Student: The target is ribosome-binding factor A from Bacillota: MNNKRINRISEEVKKALSYIISNDLKDPRISPMTSVTHVDVTGDLRYAKVYISVLGNEREKDNTIKGLESAKGFIRNEIGDKVDLRYIPEPIFQLDESIERGIYMSKLIDKVNKKDKRGSTDE

The starting antibody Fv is: VH: QVQLVQSGAEVKKPGASVKVSCKAFGYTFTDPDMHWVRQAPGQGLEWVGWIKPKKGRTNYAQKFQGRVTMTRDTSISTAYMELSRLRSDDTAVYYCARLSGGNYAISIWGQGTMVTVSS VL: DIQMTQSPSSVSASVGDRVTIACRASESVGYSLNWYQQRPGKAPQLLIYAADALESGVPSRFSGSGSGTDFTLTINSLQPEDFATYYCQQSYRSPLTFGGGTKLEIK

Folding the sequences together gives this model.
Amino acid sequence: MNNKRINRISEEVKKALSYIISNDLKDPRISPMTSVTHVDVTGDLRYAKVYISVLGNEREKDNTIKGLESAKGFIRNEIGDKVDLRYIPEPIFQLDESIERGIYMSKLIDKVNKKDKRGSTDE
Amino acid sequence: QVQLVQSGAEVKKPGASVKVSCKAFGYTFTDPDMHWVRQAPGQGLEWVGWIKPKKGRTNYAQKFQGRVTMTRDTSISTAYMELSRLRSDDTAVYYCARLSGGNYAISIWGQGTMVTVSS
Amino acid sequence: DIQMTQSPSSVSASVGDRVTIACRASESVGYSLNWYQQRPGKAPQLLIYAADALESGVPSRFSGSGSGTDFTLTINSLQPEDFATYYCQQSYRSPLTFGGGTKLEIK
């Protein structure tokens, strides 16, 4: 399977997953502040690595992952209805904390800049 | 309210076919999968299969493959399960059941249809 | 197919007792495990989904735990209405499969 086809499949699966998570899952443990950031389908098409951004605390993130993991069978079947694939990859859900990491790094940079300003003016 | 109302009890001879209906009320029939589960007298629950009402795609337990056909009529919000070449061990209550929202947890069950297969 | 094994097959208990029912999957099902209660002559009713999530309207004396292959349903302080048969069900992969059931009887 070449990379161009795998990338196309990954994009199709991402679109389907975004819709399914927003509209078809009613488990209250899945945060409404959940989004699919990207999907990487493996070269053998057996698995889809699904990266999930959840805006919230660690418990909200854990509950969302549990909810999504509990719905794997349903989600895989729903992908099959929305994406024309002979074999539907099994989703593997992982947290994508890159947005929150960026916010944390921004705050850290601001803190360092304030410390440098205070140190500079003390001179 | 959301409910599933099934057709009445059936008595059949071995070798015959039975078709059980399940009419849905109070929700958009085409959105959730419809499952069929049976229970022989005094026994546990056994999954028969599901149908996706929108496009009619089905998935059957291998035990029933070749003998079961699940269909639907979206115009009357009704699902059907037909089981052919009936045997005495097909005697059971047959339930239609709807998912609770995407984890294959079954929250809404029909009242059940008793199918008795006897000579 | 994923086989689901429940134990015990039956249990006798008194009102106020704590009862624990085990469910084992033949291979990992992650958190994809549901629990049902069935009273005699009635359709099953969902109690617990996704291993430990309580269905709306289910009393808090019911709880679920576990992941992977080993799961537990616990009923704290049994009430008269809890005497029923309980089934686990994996929802990880087709065919969906149920445990053999656990009949909870009054002592």

Tutor: Every structure and outcome here is a computed prediction, plausible but not measured.

Student: Numbering each chain sequentially, with H: for heavy, L: for light and no prefix for the target, what do H:p.Asp33Tyr, H:p.Asn103Tyr and L:p.Arg93Asn do?

Tutor: Predicted affinity falls. Originally, H:Asp33 sits near like-charged Glu78, H:Asn103 rests against Ala71, and L:Arg93 has no stable partner. The candidate cannot be placed reliably, so the cause is unclear.

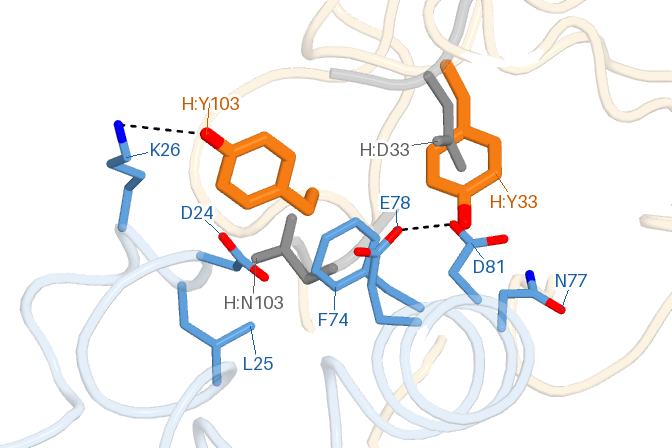
H:p.Asn103Tyr and H:p.Asp33Tyr near Leu25, Phe74 and Glu78, with old side chains gray, new ones orange and target residues blue. These views use one predicted model apiece and draw its polar contacts as dashes; the text counts only contacts that most of the models share.

Student: What about H:p.Arg57Lys with L:p.Ala53Lys?

Tutor: That ranks far below the start, where H:Arg57 in CDR-H2 forms a salt bridge with Asp81 and L:Ala53 touches Arg29. Lysine beside Arg29 might be repelled, but there is no dependable structure to check.

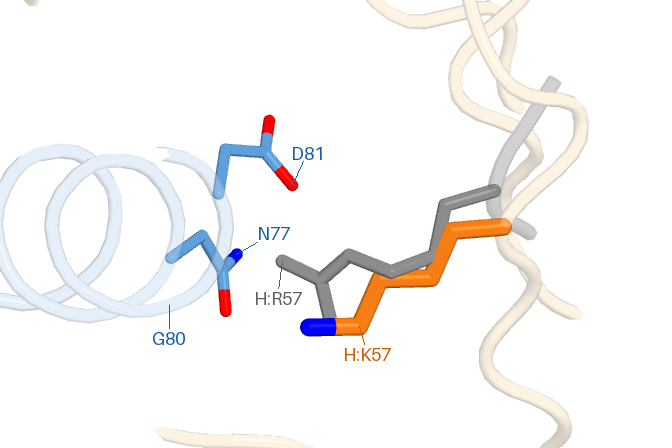
H:p.Arg57Lys near Asn77, Gly80 and Asp81.

Student: And H:p.Lys55Tyr with H:p.Tyr104Gly?

Tutor: These swaps are predicted to weaken binding greatly. H:Lys55 only grazes Asp81, but H:Tyr104 in CDR-H3 covers Gly73 and Phe74 and hydrogen-bonds to Asn77. Glycine offers no side chain, possibly leaving that patch bare, though the new arrangement is uncertain.

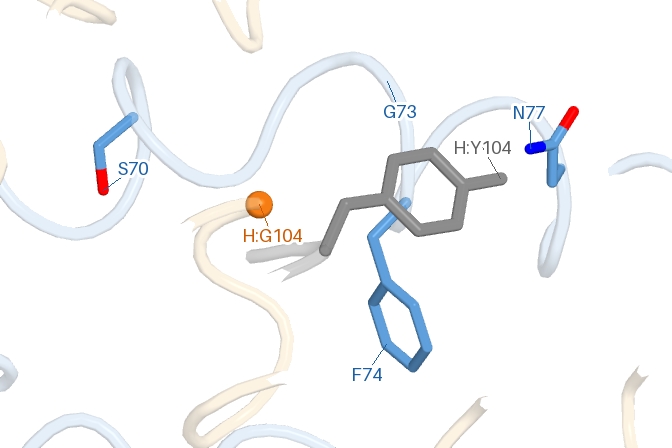
H:p.Tyr104Gly near Gly73, Phe74 and Asn77.

Student: How do H:p.Lys52Arg and H:p.Gly102Ala fare?

Tutor: They underperform badly in silico. H:Lys52 pairs with Glu78 and Asp81, while H:Gly102 skims Asp24, Leu25, Ala71 and Phe74. Either larger replacement might fit poorly, but no trustworthy pose emerges.

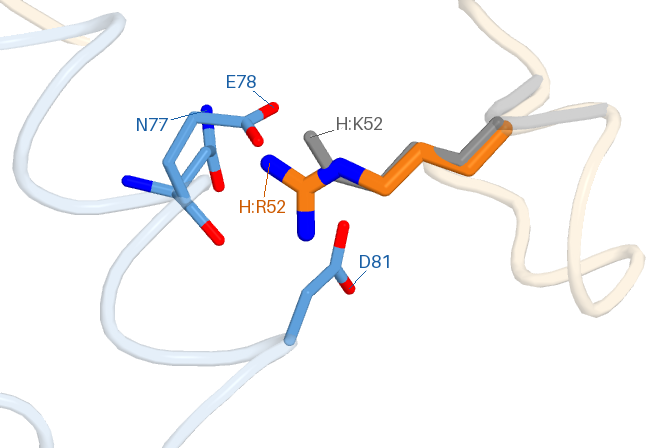
H:p.Lys52Arg, overlaid on the earlier pose, near Glu78 and Asp81.

Student: What about H:p.Asp33Tyr, H:p.Gly101Gln and L:p.Ser94Asp?

Tutor: Predicted affinity rises, making this the running best. In CDR-H1, H:Tyr33 replaces an acid near Glu78 with a ring that lies against Phe74, Asn77 and Glu78 and hydrogen-bonds to the last. H:Gln101 brushes Lys26, and L:Asp94 newly grazes Asn77. The pose also shifts, bringing H:Tyr104 to Leu25, Ala71 and the Lys26 backbone, so no single swap earns the credit.

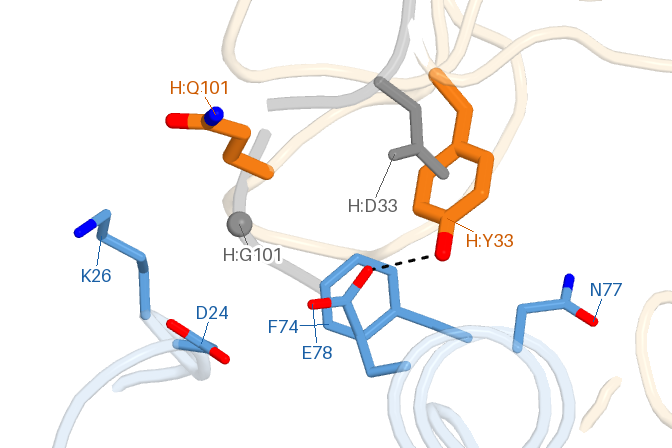
H:p.Asp33Tyr and H:p.Gly101Gln near Lys26, Phe74, Asn77 and Glu78.

Student: From there, what do H:p.Tyr33Met, H:p.Arg57Lys and H:p.Tyr104Arg do?

Tutor: They are predicted to impair binding severely. The tyrosine rings against Phe74 go, as does the arginine holding Asp81 and the Asn77 backbone. Those losses could matter, but the replacements' contacts cannot be established.

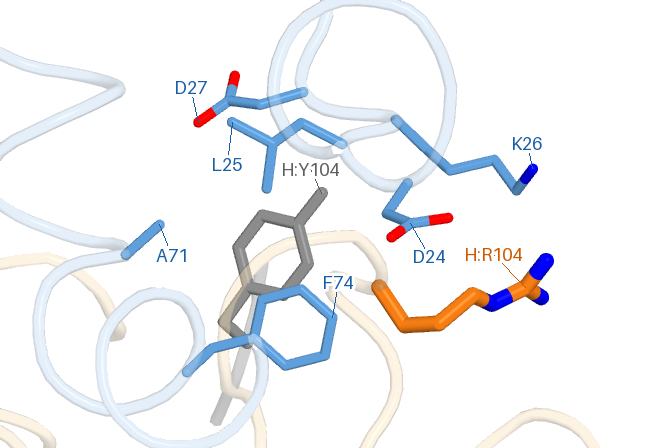
H:p.Tyr104Arg, overlaid on the earlier pose, near Leu25, Lys26, Ala71 and Phe74.

Student: And L:p.Gly30Phe with L:p.Tyr92Asn?

Tutor: This candidate ranks far higher and becomes the running best. Where glycine had no lasting contact, L:Phe30 in CDR-L1 lies against Glu69 and Lys72, probably using their side-chain carbons. In CDR-L3, L:Asn92 gives up tyrosine's contacts with Lys72 and Glu90 for a backbone-to-backbone hydrogen bond with Gly73. The smaller residue may let that loop approach the helix, though the swaps' contributions cannot be separated.

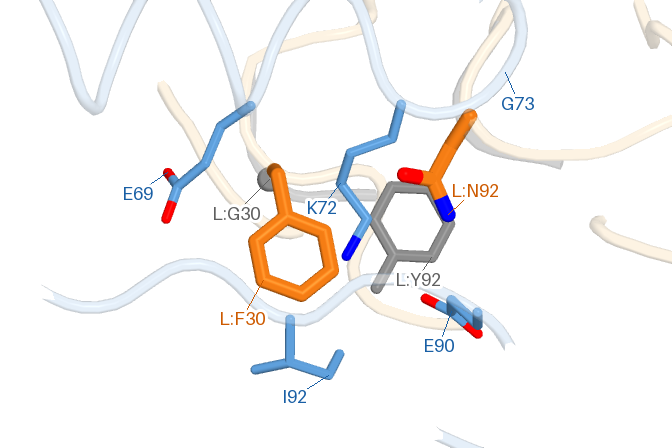
L:p.Tyr92Asn and L:p.Gly30Phe near Glu69, Lys72, Gly73 and Glu90.

Student: What happens with H:p.Arg57Ala, L:p.Asn92Trp and L:p.Asp94Gln?

Tutor: Predicted affinity falls sharply. Alanine cannot bridge to Asp81, tryptophan may crowd Gly73, and glutamine may disturb the hydrogen bond L:Asp94 now makes with Asn77. Without a reliable pose, these explanations remain guesses.

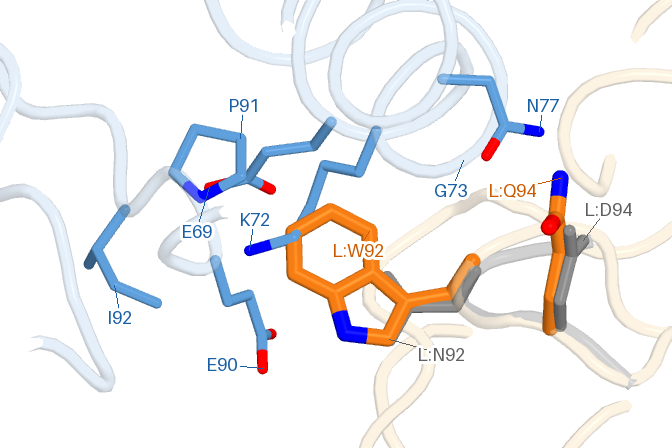
L:p.Asn92Trp and L:p.Asp94Gln, overlaid on the earlier pose, near Gly73, Asn77 and Glu90.

Student: How about H:p.Tyr104Asn with L:p.Arg93Asn?

Tutor: It ranks about level, so the running best stays. H:Asn104 keeps Ala71 and Phe74 but loses Leu25 and Asp27. L:Asn93 replaces a positive charge near Arg76 with hydrogen bonds to Arg76 and Glu90. A loss and a gain may cancel, or both may matter little.

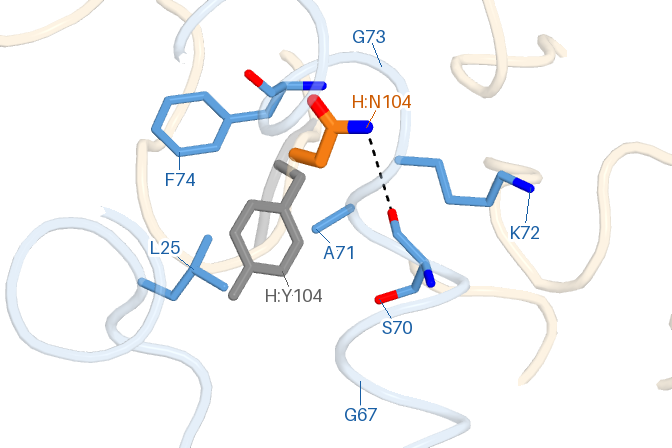
H:p.Tyr104Asn near Leu25, Ala71 and Phe74.

Student: And H:p.Arg57Lys, H:p.Gln101Ala and L:p.Arg93Tyr?

Tutor: The candidate underperforms heavily in silico. H:Lys57 keeps the Asp81 salt bridge but loses the packing there and the bond to the Asn77 backbone, suggesting that arginine supplies more than charge. H:Ala101 remains peripheral. L:Tyr93 gains contacts with Arg76 and Glu90, but L:Ser91 and L:Asn92 lose their backbone bonds to Gly73.

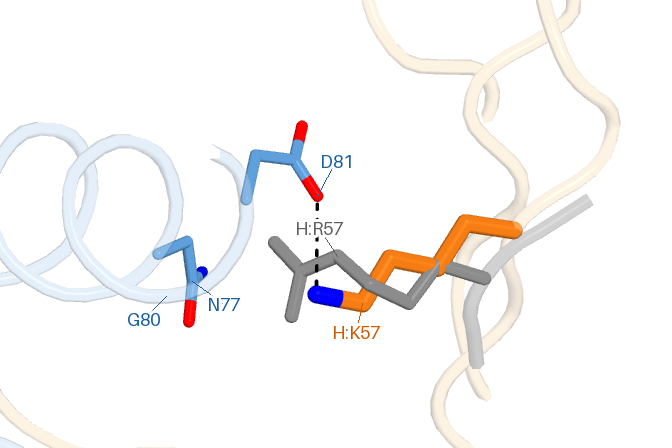
H:p.Arg57Lys beside Asn77, Gly80 and Asp81.

Student: What do H:p.Gln101Val, L:p.Phe30Trp and L:p.Asn92Leu give?

Tutor: A much lower ranking. H:Val101 settles against Lys26, L:Trp30 trades Lys72 for Ile92, and L:Leu92 meets Lys72 and Glu90, as tyrosine did. The Gly73 backbone bonds vanish again, and the new hydrophobic contacts apparently do not compensate.

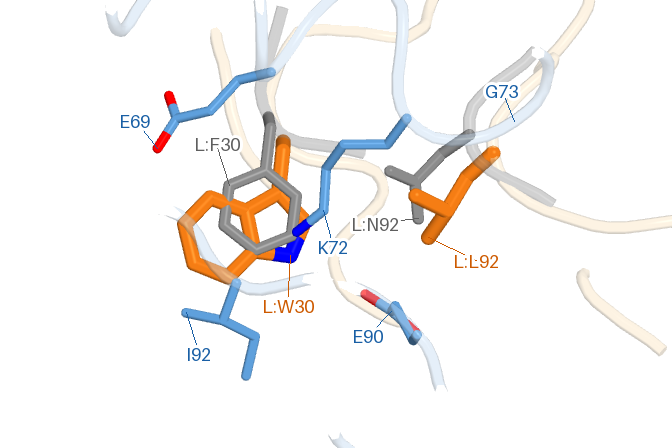
L:p.Phe30Trp and L:p.Asn92Leu near Lys72, Gly73, Glu90 and Ile92.

Student: What about H:p.Tyr33Asp, H:p.Leu99Ser and H:p.Gln101Gly?

Tutor: Predicted affinity is essentially unchanged, and the swaps are not kept. H:Asp33 again faces Glu78, H:Ser99 loses leucine's contact with Phe74, and H:Gly101 stays marginal. New packing by H:Lys52 and H:Asn103 might compensate, but the contacts do not really explain this tolerance.

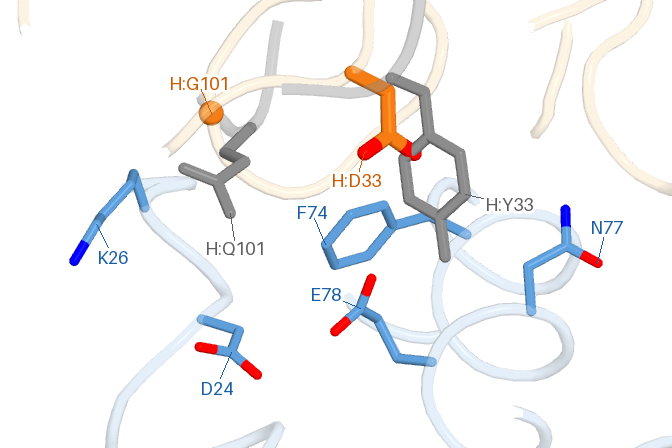
H:p.Tyr33Asp and H:p.Gln101Gly near Lys26, Phe74 and Glu78.

Student: And H:p.Tyr104Val, L:p.Phe30Lys and L:p.Ala50Trp?

Tutor: Together they are predicted to weaken binding greatly. H:Val104 retains only Asp27, losing Leu25, Ala71 and Phe74. L:Lys30 keeps Glu69 but loses Lys72, perhaps through repulsion. L:Trp50 spreads across Asp27, Arg29, Gly67, Ser70 and Ala71, where alanine hardly reached, so added contact alone seems insufficient.

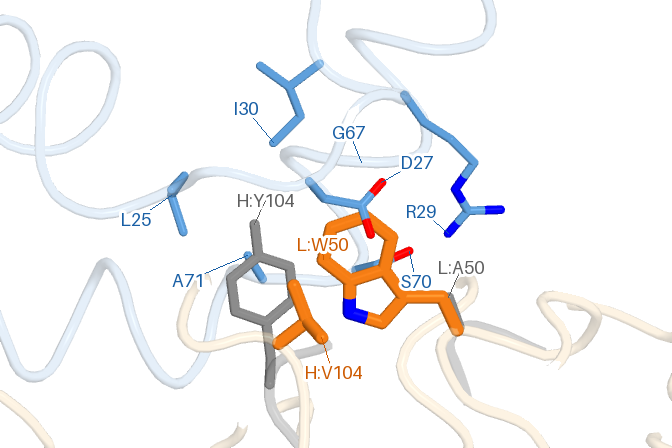
L:p.Ala50Trp and H:p.Tyr104Val near Asp27, Arg29, Ser70 and Ala71.

Student: How do H:p.Lys52Arg and L:p.Phe30Gly compare?

Tutor: They rank far below the running best. H:Arg52 bridges to Glu78 but no longer to Asp81. L:Gly30 abandons Glu69 and Lys72, and neighboring L:Tyr31 also loses Glu69. Either swap could be responsible.

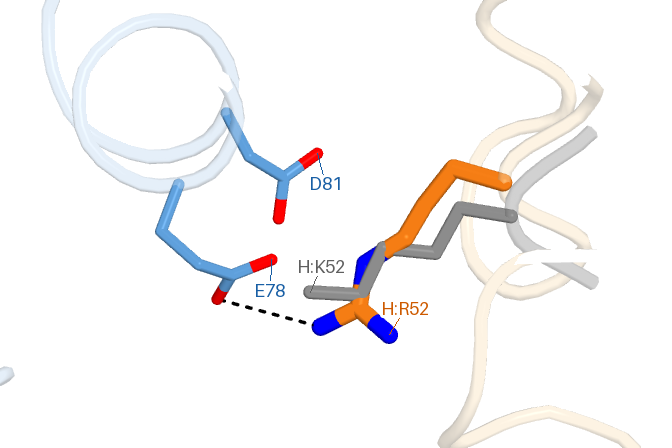
H:p.Lys52Arg beside Glu78 and Asp81.

Student: Which design is best overall?

Tutor: The seventh candidate, which far outperforms the start in silico and has a confidently predicted interface. It carries H:p.Asp33Tyr, H:p.Gly101Gln, L:p.Gly30Phe, L:p.Tyr92Asn and L:p.Ser94Asp: VH: QVQLVQSGAEVKKPGASVKVSCKAFGYTFTDPYMHWVRQAPGQGLEWVGWIKPKKGRTNYAQKFQGRVTMTRDTSISTAYMELSRLRSDDTAVYYCARLSQGNYAISIWGQGTMVTVSS VL: DIQMTQSPSSVSASVGDRVTIACRASESVFYSLNWYQQRPGKAPQLLIYAADALESGVPSRFSGSGSGTDFTLTINSLQPEDFATYYCQQSNRDPLTFGGGTKLEIK

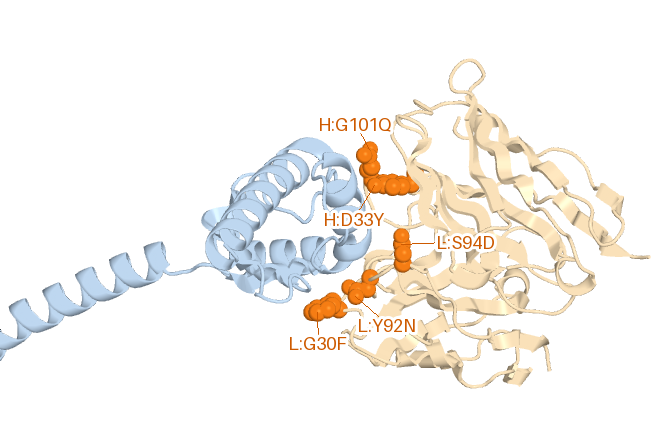
The final complex, with the target pale blue, the binder pale orange and side chains differing from the start as orange spheres.

Student: So what does this target want from a binder?

Tutor: The predictions favor a close fit along the helical stretch from Glu69 to Asp81, though the swaps come in groups, so individual roles are inferred. In the light chain, they favor phenylalanine at L:30 against Glu69 and Lys72, and compact, polar asparagine at L:92, with the loop's backbone bonded to Gly73. In the heavy chain, they favor H:Lys52 and H:Arg57 facing the acidic Glu78 and Asp81 patch, and a side chain at H:104 that reaches Ala71 and Phe74, as tyrosine and asparagine do. H:Tyr33 and L:Asp94 suit the surface around Asn77, although H:33, H:99 and H:101 tolerate joint replacement.

The predictions argue against interchanging lysine and arginine at H:52 or H:57, putting bulky hydrophobic residues at L:92, or gaining packing at the expense of the Gly73 backbone bonds.